Substitutions in a minibinder against a DUF4303 domain-containing protein

The target is a DUF4303 domain-containing protein from Lachnospiraceae.

Target sequence: MFDYKKFENDLVAAMETTLHNWAEEYDDIYILSLDCARDMTSVGMMANTEQHLNEESDAEDDDYWFYKYCEEEWELFEAGGLAKEISSYMRQYAEENDARFTDPETFEFTEEFDEHCDQMIDACERAIRRLRQSVHQDFPKLLLAFHIREYLDDEDRAEFFASVNSKEASKEYAAHIEDFN

Starting binder sequence: SLVEEIAEIIEEYFEAIEEIEEDDDDDEAFDLAYNKARYELRRLARISFYINRRDGKYVRIIFRMKDGGMFFIDLNNIKNIEEFEEVLKEYFDQ

A model of the two together, with the target as the first chain:
Amino acid sequence: MFDYKKFENDLVAAMETTLHNWAEEYDDIYILSLDCARDMTSVGMMANTEQHLNEESDAEDDDYWFYKYCEEEWELFEAGGLAKEISSYMRQYAEENDARFTDPETFEFTEEFDEHCDQMIDACERAIRRLRQSVHQDFPKLLLAFHIREYLDDEDRAEFFASVNSKEASKEYAAHIEDFN
Amino acid sequence: SLVEEIAEIIEEYFEAIEEIEEDDDDDEAFDLAYNKARYELRRLARISFYINRRDGKYVRIIFRMKDGGMFFIDLNNIKNIEEFEEVLKEYFDQ
Repeated sequence: MFDYKKFENDLVAAMETTLHNWAEEYDDIYILSLDCARDMTSVGMMANTEQHLNEESDAEDDDYWFYKYCEEEWELFEAGGLAKEISSYMRQYAEENDARFTDPETFEFTEEFDEHCDQMIDACERAIRRLRQSVHQDFPKLLLAFHIREYLDDEDRAEFFASVNSKEASKEYAAHIEDFN
Repeated sequence: SLVEEIAEIIEEYFEAIEEIEEDDDDDEAFDLAYNKARYELRRLARISFYINRRDGKYVRIIFRMKDGGMFFIDLNNIKNIEEFEEVLKEYFDQ
């Protein structure tokens, strides 16, 4: 059985450690995102700085919001250390349960896998909410995001974003994440 | 080699989707081709495979590595399978 509580606790620790390590080098981190693989085999943390955003874009340009909110263009990425241990656990569980999670004829994910995904998503969301509470004093303006490529659509991403960030930031995010499509 | 096998899986994916009749609107055929490639790459190299689409086009392949790292291959700059293999070598043989 996968230990979703351990996974949640380890995610909080990984995000806290990574954020504080980055903050020793960067004083202008404005956003941190947890990124999870669609097949539930790995996690990573992504972040961007105001300096990098301003170097890559201009607020008057059509692609500004892409650089601001598309984690693929961000400066900071961490998947080692604690995140590597979390990903190893995720991958081991997925490999052990491959016959339950993937249809051998269609290669589609099964209903059993969807149930696992729901629990994993809930754990990730709880971890990010805990992170908000633990780092709010030191990083009061930090935006927090969550993404699973090909699983969370723009509406899902915006809904979660609104649950952990201000109304003002959430309106901006929701208005512009569709520009990536 | 591993790089050649990865490139063959990706090439077979694109060949499969090109053979799907445009007027059939058969999402199941597209899903089968994509899911097969994703499954084979996971088994072969313990990597996750994604295709990033912009404006309805395939523009970037995203690999999520077994250690959680990610790298991207911009398809607009790739002319043939040999060039794709060279890019893969840069990322997998480092």

All structures and binding effects here are computed predictions, not experimental findings.

The first step applies A45G/K57R/M70Q to two loop positions and one in the binder's third strand. The starting design has no reliable placement on the target, so its contacts are unknown. The way I see it, the result is a predicted gain for binding. Q70 lies against target F77, while G45 and R57 make no lasting contact, leaving the cause unclear. This variant becomes the parent sequence.

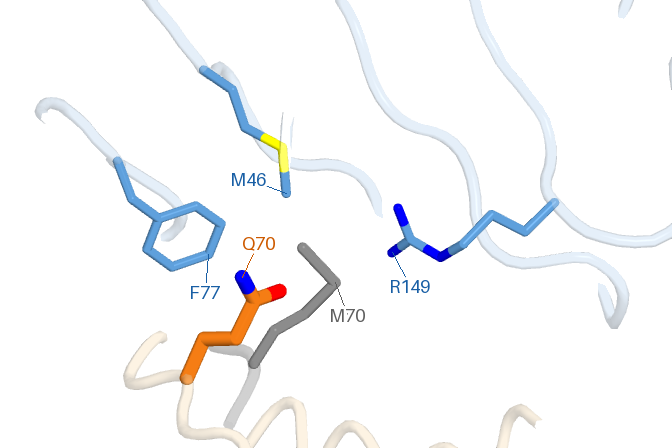
M70Q near target M46, F77 and R149, with the old side chain gray, the new one orange and target residues blue. Here and below, any dashes link polar atoms that lie close in one sampled model; the text counts only contacts that most of the models share.

Next is Y39R/R54E/G68P. In the binder's second helix, Y39 hydrogen-bonds to target D98 and rests on T102 and F107. Loop residue R54 meets target F66 and the D179 backbone, and G68 grazes target F77, A79 and G80. The variant is predicted to bind far less tightly than the parent sequence and is discarded. It has no dependable pose. Losing the tyrosine ring or forcing proline into a strand could each be responsible.

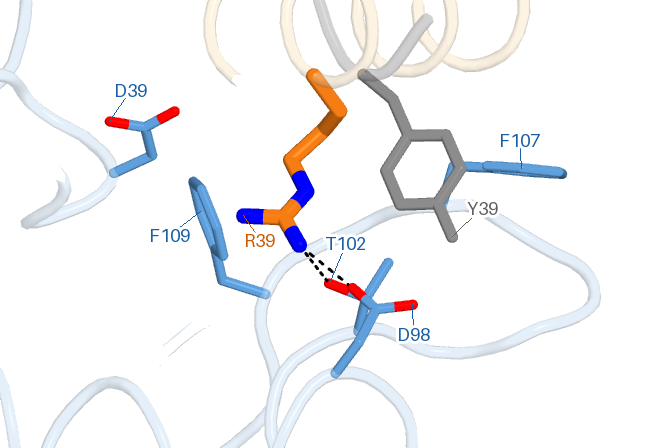
Y39R beside target D98, T102 and F107.

In N35D/Y50E/R64A, binder N35 starts out against target F107, and first-strand Y50 against target R149 and E150. Second-strand R64 forms a salt bridge with target D35, hydrogen-bonds to S42 and touches F77. The mutant is expected to bind much less avidly, and is dropped. The model cannot place it, perhaps because the step removes a salt bridge and adds acids facing an already acidic target.

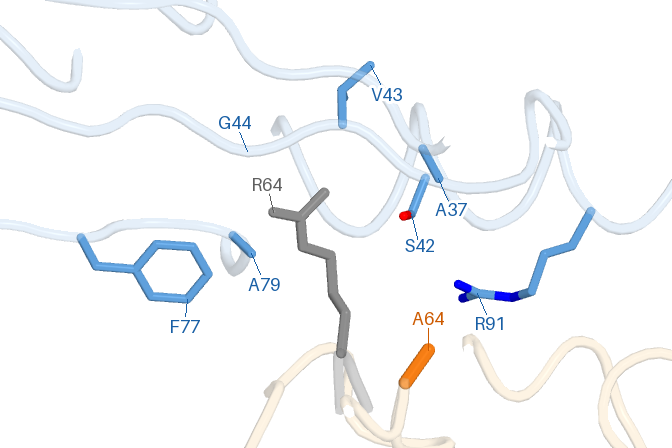
R64A with target A37, S42, V43 and F77.

The following step is K66W/G68W/F72R. The binder's loop residue K66 sits against the like-charged target R91, G68 skims the target, and third-strand F72 lies on target E72. With these substitutions, the binder is predicted to bind about as before, so the parent sequence stays. The tryptophans find little to hold, and R72 hydrogen-bonds to the target E72 backbone. A new bond from G45 to target R91 may offset the loss of R64's bond to target S42.

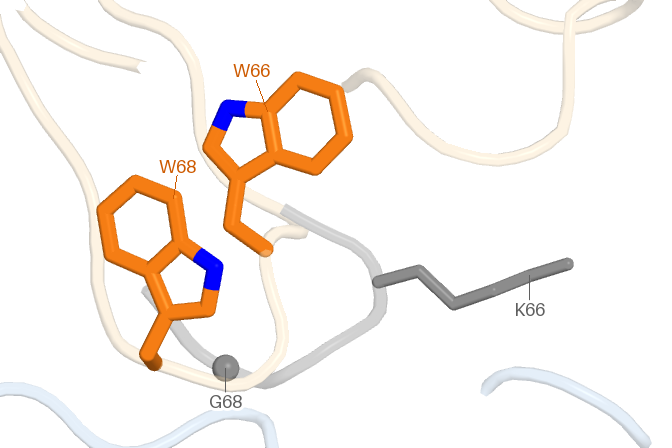
K66W and G68W, with the old binder laid onto the new pose and no target residue close enough to draw.

L32Y/R42Q/I62Q alters the second helix and second strand. Binder L32 rests on target T106 and F107, R42 touches target D39 and T41 and pairs with D98, and I62 leans on target R149. The model suggests that affinity ends up higher, and all three are kept. Y32 and Q42 preserve the packing, though the salt bridge goes. Q62 hydrogen-bonds to target R149, so a polar group may suit this charged spot better than isoleucine.

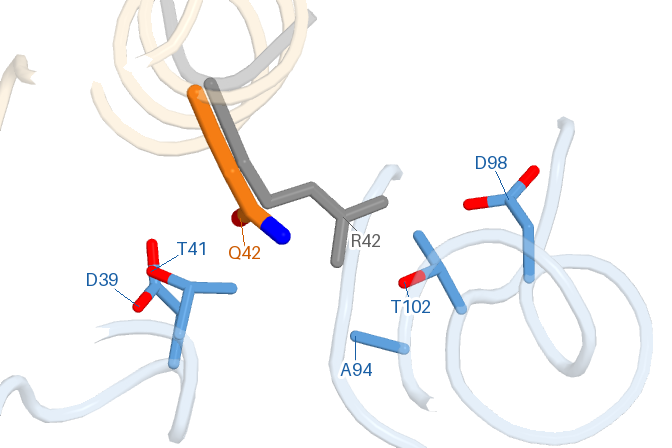
R42Q among target D39, T41 and D98.

R64M/G68L replaces the arginine that pairs with target D35 and the glycine that brushes target residues F77 to G80. I read this as a predicted loss for binding, and it is not kept. M64 settles on target A37 and V43, L68 finds no stable partner, and Q62 loses its bond to target R149. Hydrophobic contact probably cannot repay the arginine's polar interactions.

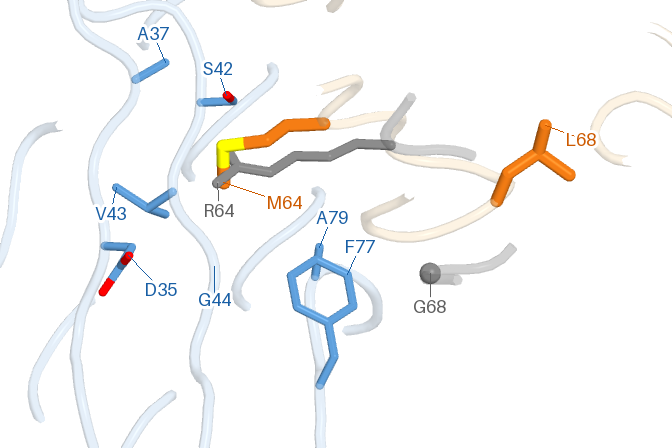
R64M and G68L near target D35, A37, V43 and F77.

In the step R38S/R53S, helical R38 initially hydrogen-bonds to the target F107 backbone and lies on F109, while loop residue R53 just reaches target N181. The modelled complex is less tight, so the parent sequence stands. Neither serine holds a contact, and binder Y34 lets go of target E150. Serine is probably too short to do R38's job.

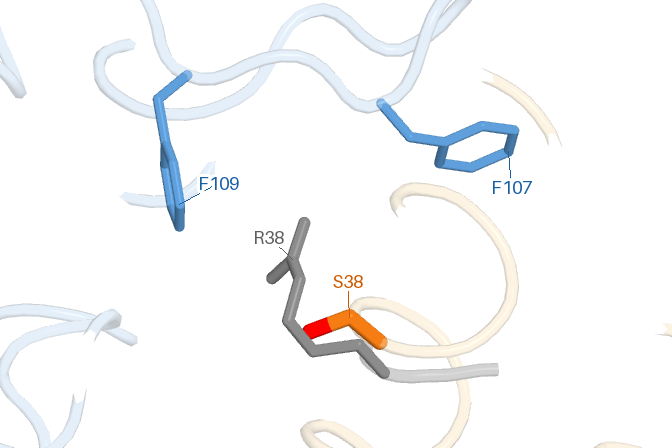
R38S near target F107 and F109.

Y39M/R43V/S48K changes both binder residues that bond to target D98, Y39 by its hydroxyl and R43 by a salt bridge, along with S48, which grazes target A37. This mutant is expected to bind far less avidly and is set aside. No reliable pose emerges. Neither methionine nor valine can offer a side-chain hydrogen bond to a carboxylate, which may explain the result.

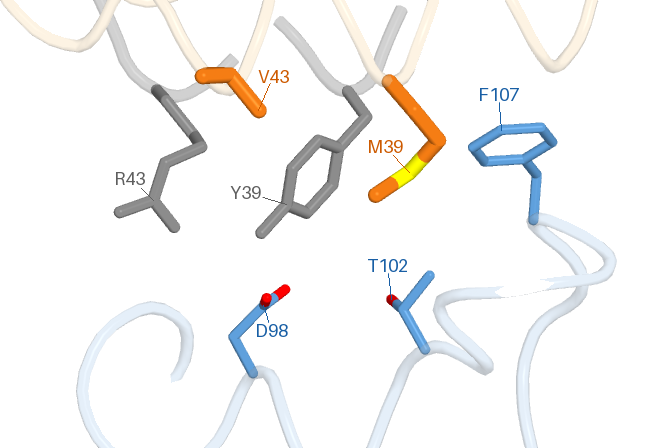
Y39M and R43V facing target D98, T102 and F107.

Next comes K36P/Y50V/F72Y. Binder K36 lies on target F107, Y50 hydrogen-bonds to target E72 and rests on R149 and E150, and F72 only skims target E72. With these substitutions, predicted binding is much weaker, and the parent sequence is retained. The variant cannot be placed with confidence. Proline may disrupt the helix, and valine lacks the tyrosine's reach and hydroxyl.

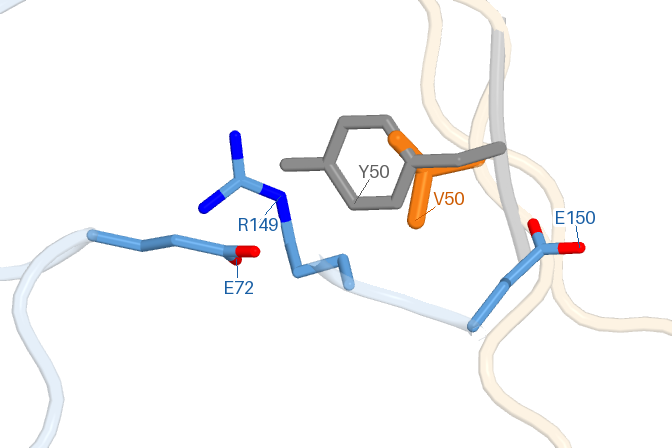
Y50V near target E72, R149 and E150, with the variant laid onto the earlier design's pose.

Y50R/R64Y/Q70K touches all three strands, where Y50 bonds to target E72, R64 pairs with target D35, and Q70 lies on target F77. The model puts affinity far lower, and none is adopted. R50 forms a salt bridge with target E72, Y64 contacts target M46, F77 and R149, and K70 reaches the target E71 backbone. These plausible contacts apparently cannot replace the D35 salt bridge and Y50's broad packing.

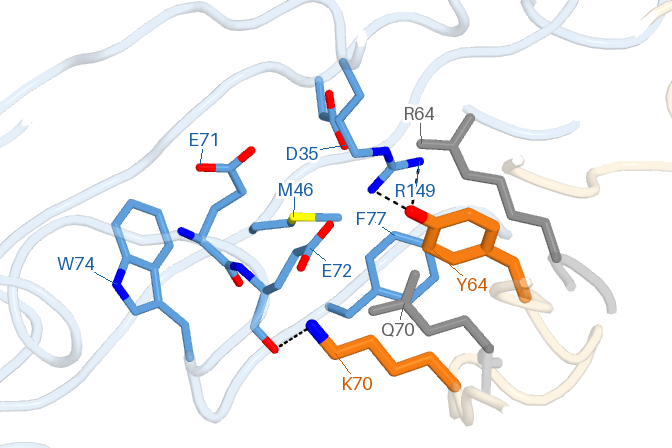
R64Y and Q70K with target D35, M46, E71, F77 and R149.

In Y34M/Y50R/R60E, the outgoing Y34 hydrogen-bonds to target E150, while Y50 and second-strand R60 both engage target E72. To my eye, this is a large predicted loss, and it is discarded. The pose is no longer dependable. Both tyrosines are gone and E60 would put an acid beside an acid, so several causes are possible.

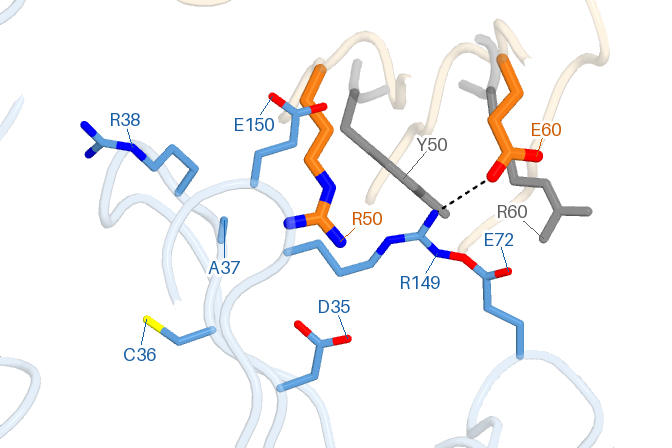
Y50R and R60E near target E72, R149 and E150.

The step N35D/I51V/Q70E alters binder residues lying on target F107 (N35) and F77 (Q70), plus I51, whose backbone bonds to target E150. The resulting complex is predicted to be far less tight, so the parent sequence holds. Again there is no trustworthy placement. Valine could keep a backbone bond, which makes the added negative charges likelier suspects.

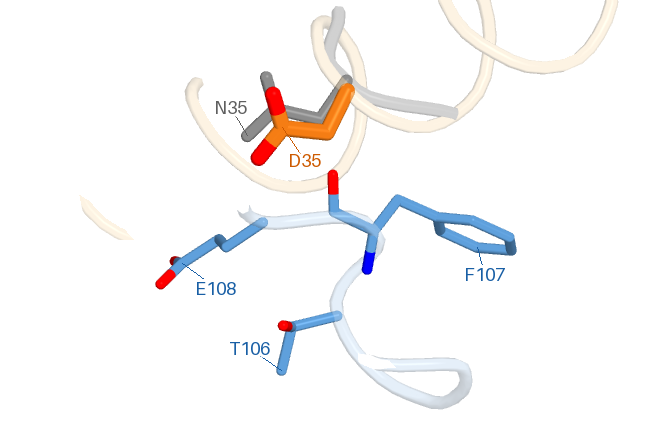
N35D beside target T106, F107 and E108, with the variant laid onto the earlier design's pose.

Q42R/R60K/R64T acts on Q42, next to target D39 and T41, and on the arginines paired with target E72 and D35. The mutant is expected to bind much less avidly and is not carried forward. R42 regains target D98 and K60 switches to target E73, but T64 only brushes target S42, and Y34 and I51 release target E150. Losing the long arginine at 64 may loosen the whole sheet's fit.

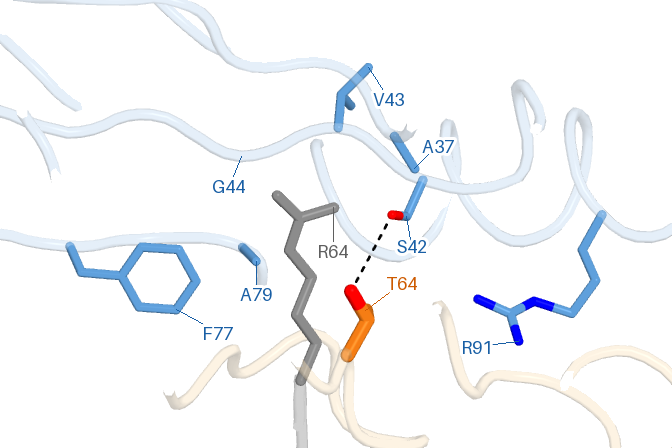
R64T with target A37, S42, V43 and F77.

G45Q/R60L/R64F replaces the same arginines, along with G45, which grazes target R91. With this set, the binder is predicted to bind less avidly, and the parent sequence remains. The pose shifts: Q45 meets target E95, L60 lies on target E72, and F64 covers target A37, S42 and V43. Both salt bridges vanish, as do the hydrogen bonds from Y50 and I51, suggesting that extra packing is a poor trade here.

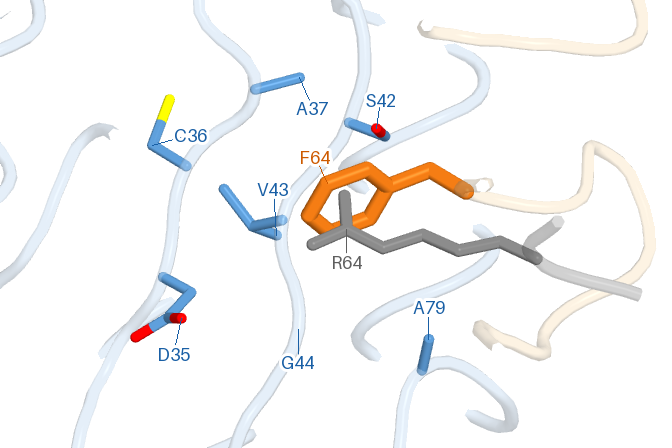
R64F near target D35, A37, S42 and V43.

In R53Q/K66D/Q70I, binder R53 and K66 begin in faint contact with target N181 and K84 respectively, and Q70 lies on target F77. The model suggests a rise in affinity, and this becomes the parent sequence. Q53 remains marginal, but D66 forms a salt bridge with target K84, and I70 nestles among target M46, F77 and A79. An acid facing lysine and a nonpolar side chain on a hydrophobic patch could both contribute.

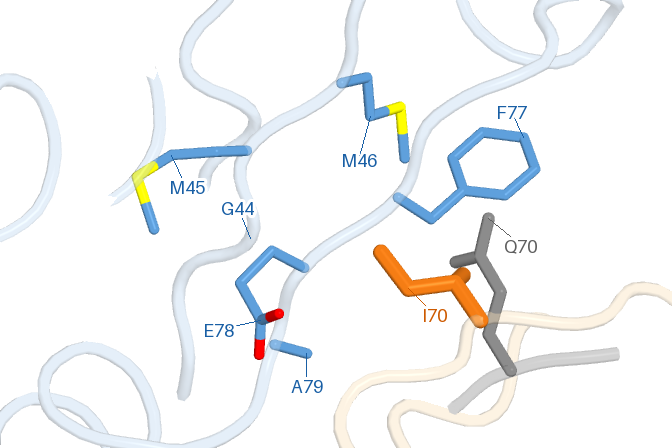
Q70I against target M46, F77 and A79.

I51N/R54F follows, with I51 bonded through its backbone to target E150 and R54 resting on target F66. As I see it, predicted binding is essentially unchanged, and the pair is not kept. N51 preserves the bond, which needs no particular side chain, and F54 only skims target D179 and F180. The original side chains seem to contribute little.

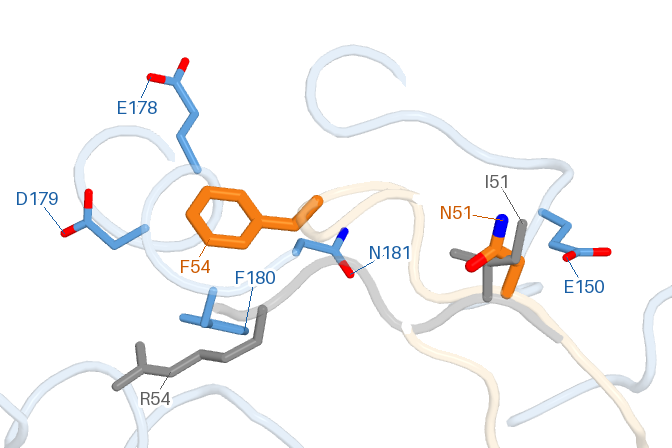
R54F and I51N near target E150, D179 and F180, with the old binder laid onto the new pose.

I51K/R60K revisits the residue bonded to target E150 and the arginine paired with target E72. The complex is computed to be tighter, and both are carried forward. K51 keeps the backbone bond and adds packing on E150, K60 keeps the salt bridge, and binder R46 gains contacts with target S42 and A79. Extra positive charge near E150 may help. R60K also appeared in a much poorer variant, which points further toward R64T as the problem there.

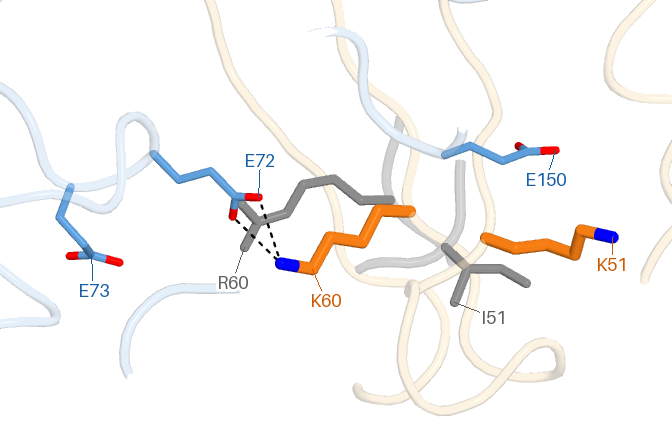
R60K and I51K with target E72, E73 and E150.

In N35D/Q53D/K60M, N35 starts on target F107, Q53 now bonds to the target L152 backbone and touches D153, and K60 pairs with target E72. The mutant is expected to bind less avidly, so it is dropped. D35 of the binder still touches target F107 but sits near the like-charged E108, while D53 and M60 hardly reach the target. Repulsion and the lost salt bridge are likely causes.

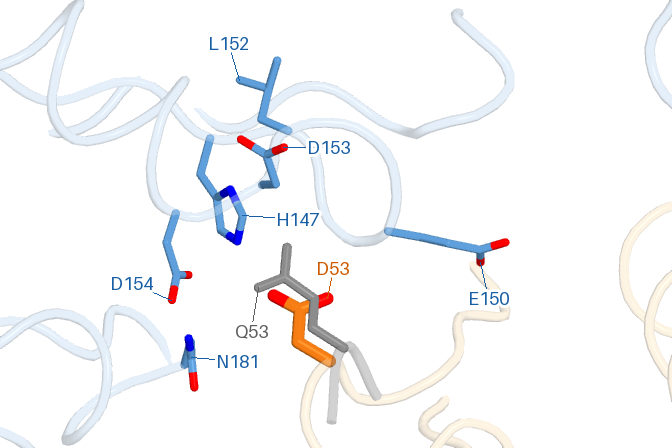
Q53D near target E150, L152, D153 and N181.

The best design carries L32Y/R42Q/A45G/I51K/R53Q/K57R/R60K/I62Q/K66D/M70I. It has a confidently modelled interface and is predicted to bind far better than the start.

Final binder sequence: SLVEEIAEIIEEYFEAIEEIEEDDDDDEAFDYAYNKARYELQRLGRISFYKNQRDGRYVKIQFRMDDGGIFFIDLNNIKNIEEFEEVLKEYFDQ

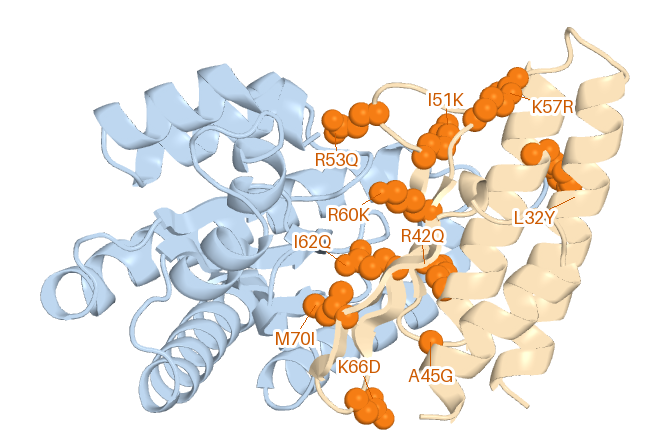
The whole final complex, with the target pale blue, the binder pale orange and side chains that differ from the start as orange spheres.

Because the substitutions came in groups, what the predictions favor at any single position is an inference. On the binder's second helix, they favor Y32, N35, K36, R38 and Y39 gathered around target F107, with Y39 and R43 bonding to target D98 and Y34 to target E150. On the strands, they favor arginine at 64 for target D35 and S42, tyrosine at 50 and a basic residue at 60 for target E72, and lysine at 51 beside target E150. Every variant that replaces Y39, Y50 or R64 fares worse.

Position 62 suits a polar glutamine, which ends up bonded to target D35, and position 70 suits a nonpolar side chain on target M46, F77 and A79. Bulk at 68 shows no benefit, and G68 finishes with backbone bonds to target E78 and A79. An acid is favored at 66, opposite target K84. Elsewhere, the predictions argue against acids near the target's carboxylates, particularly at binder positions 35, 53 and 60, against proline in the contacting helix or strands, and against trading the salt bridges at 60 and 64 for hydrophobic contact.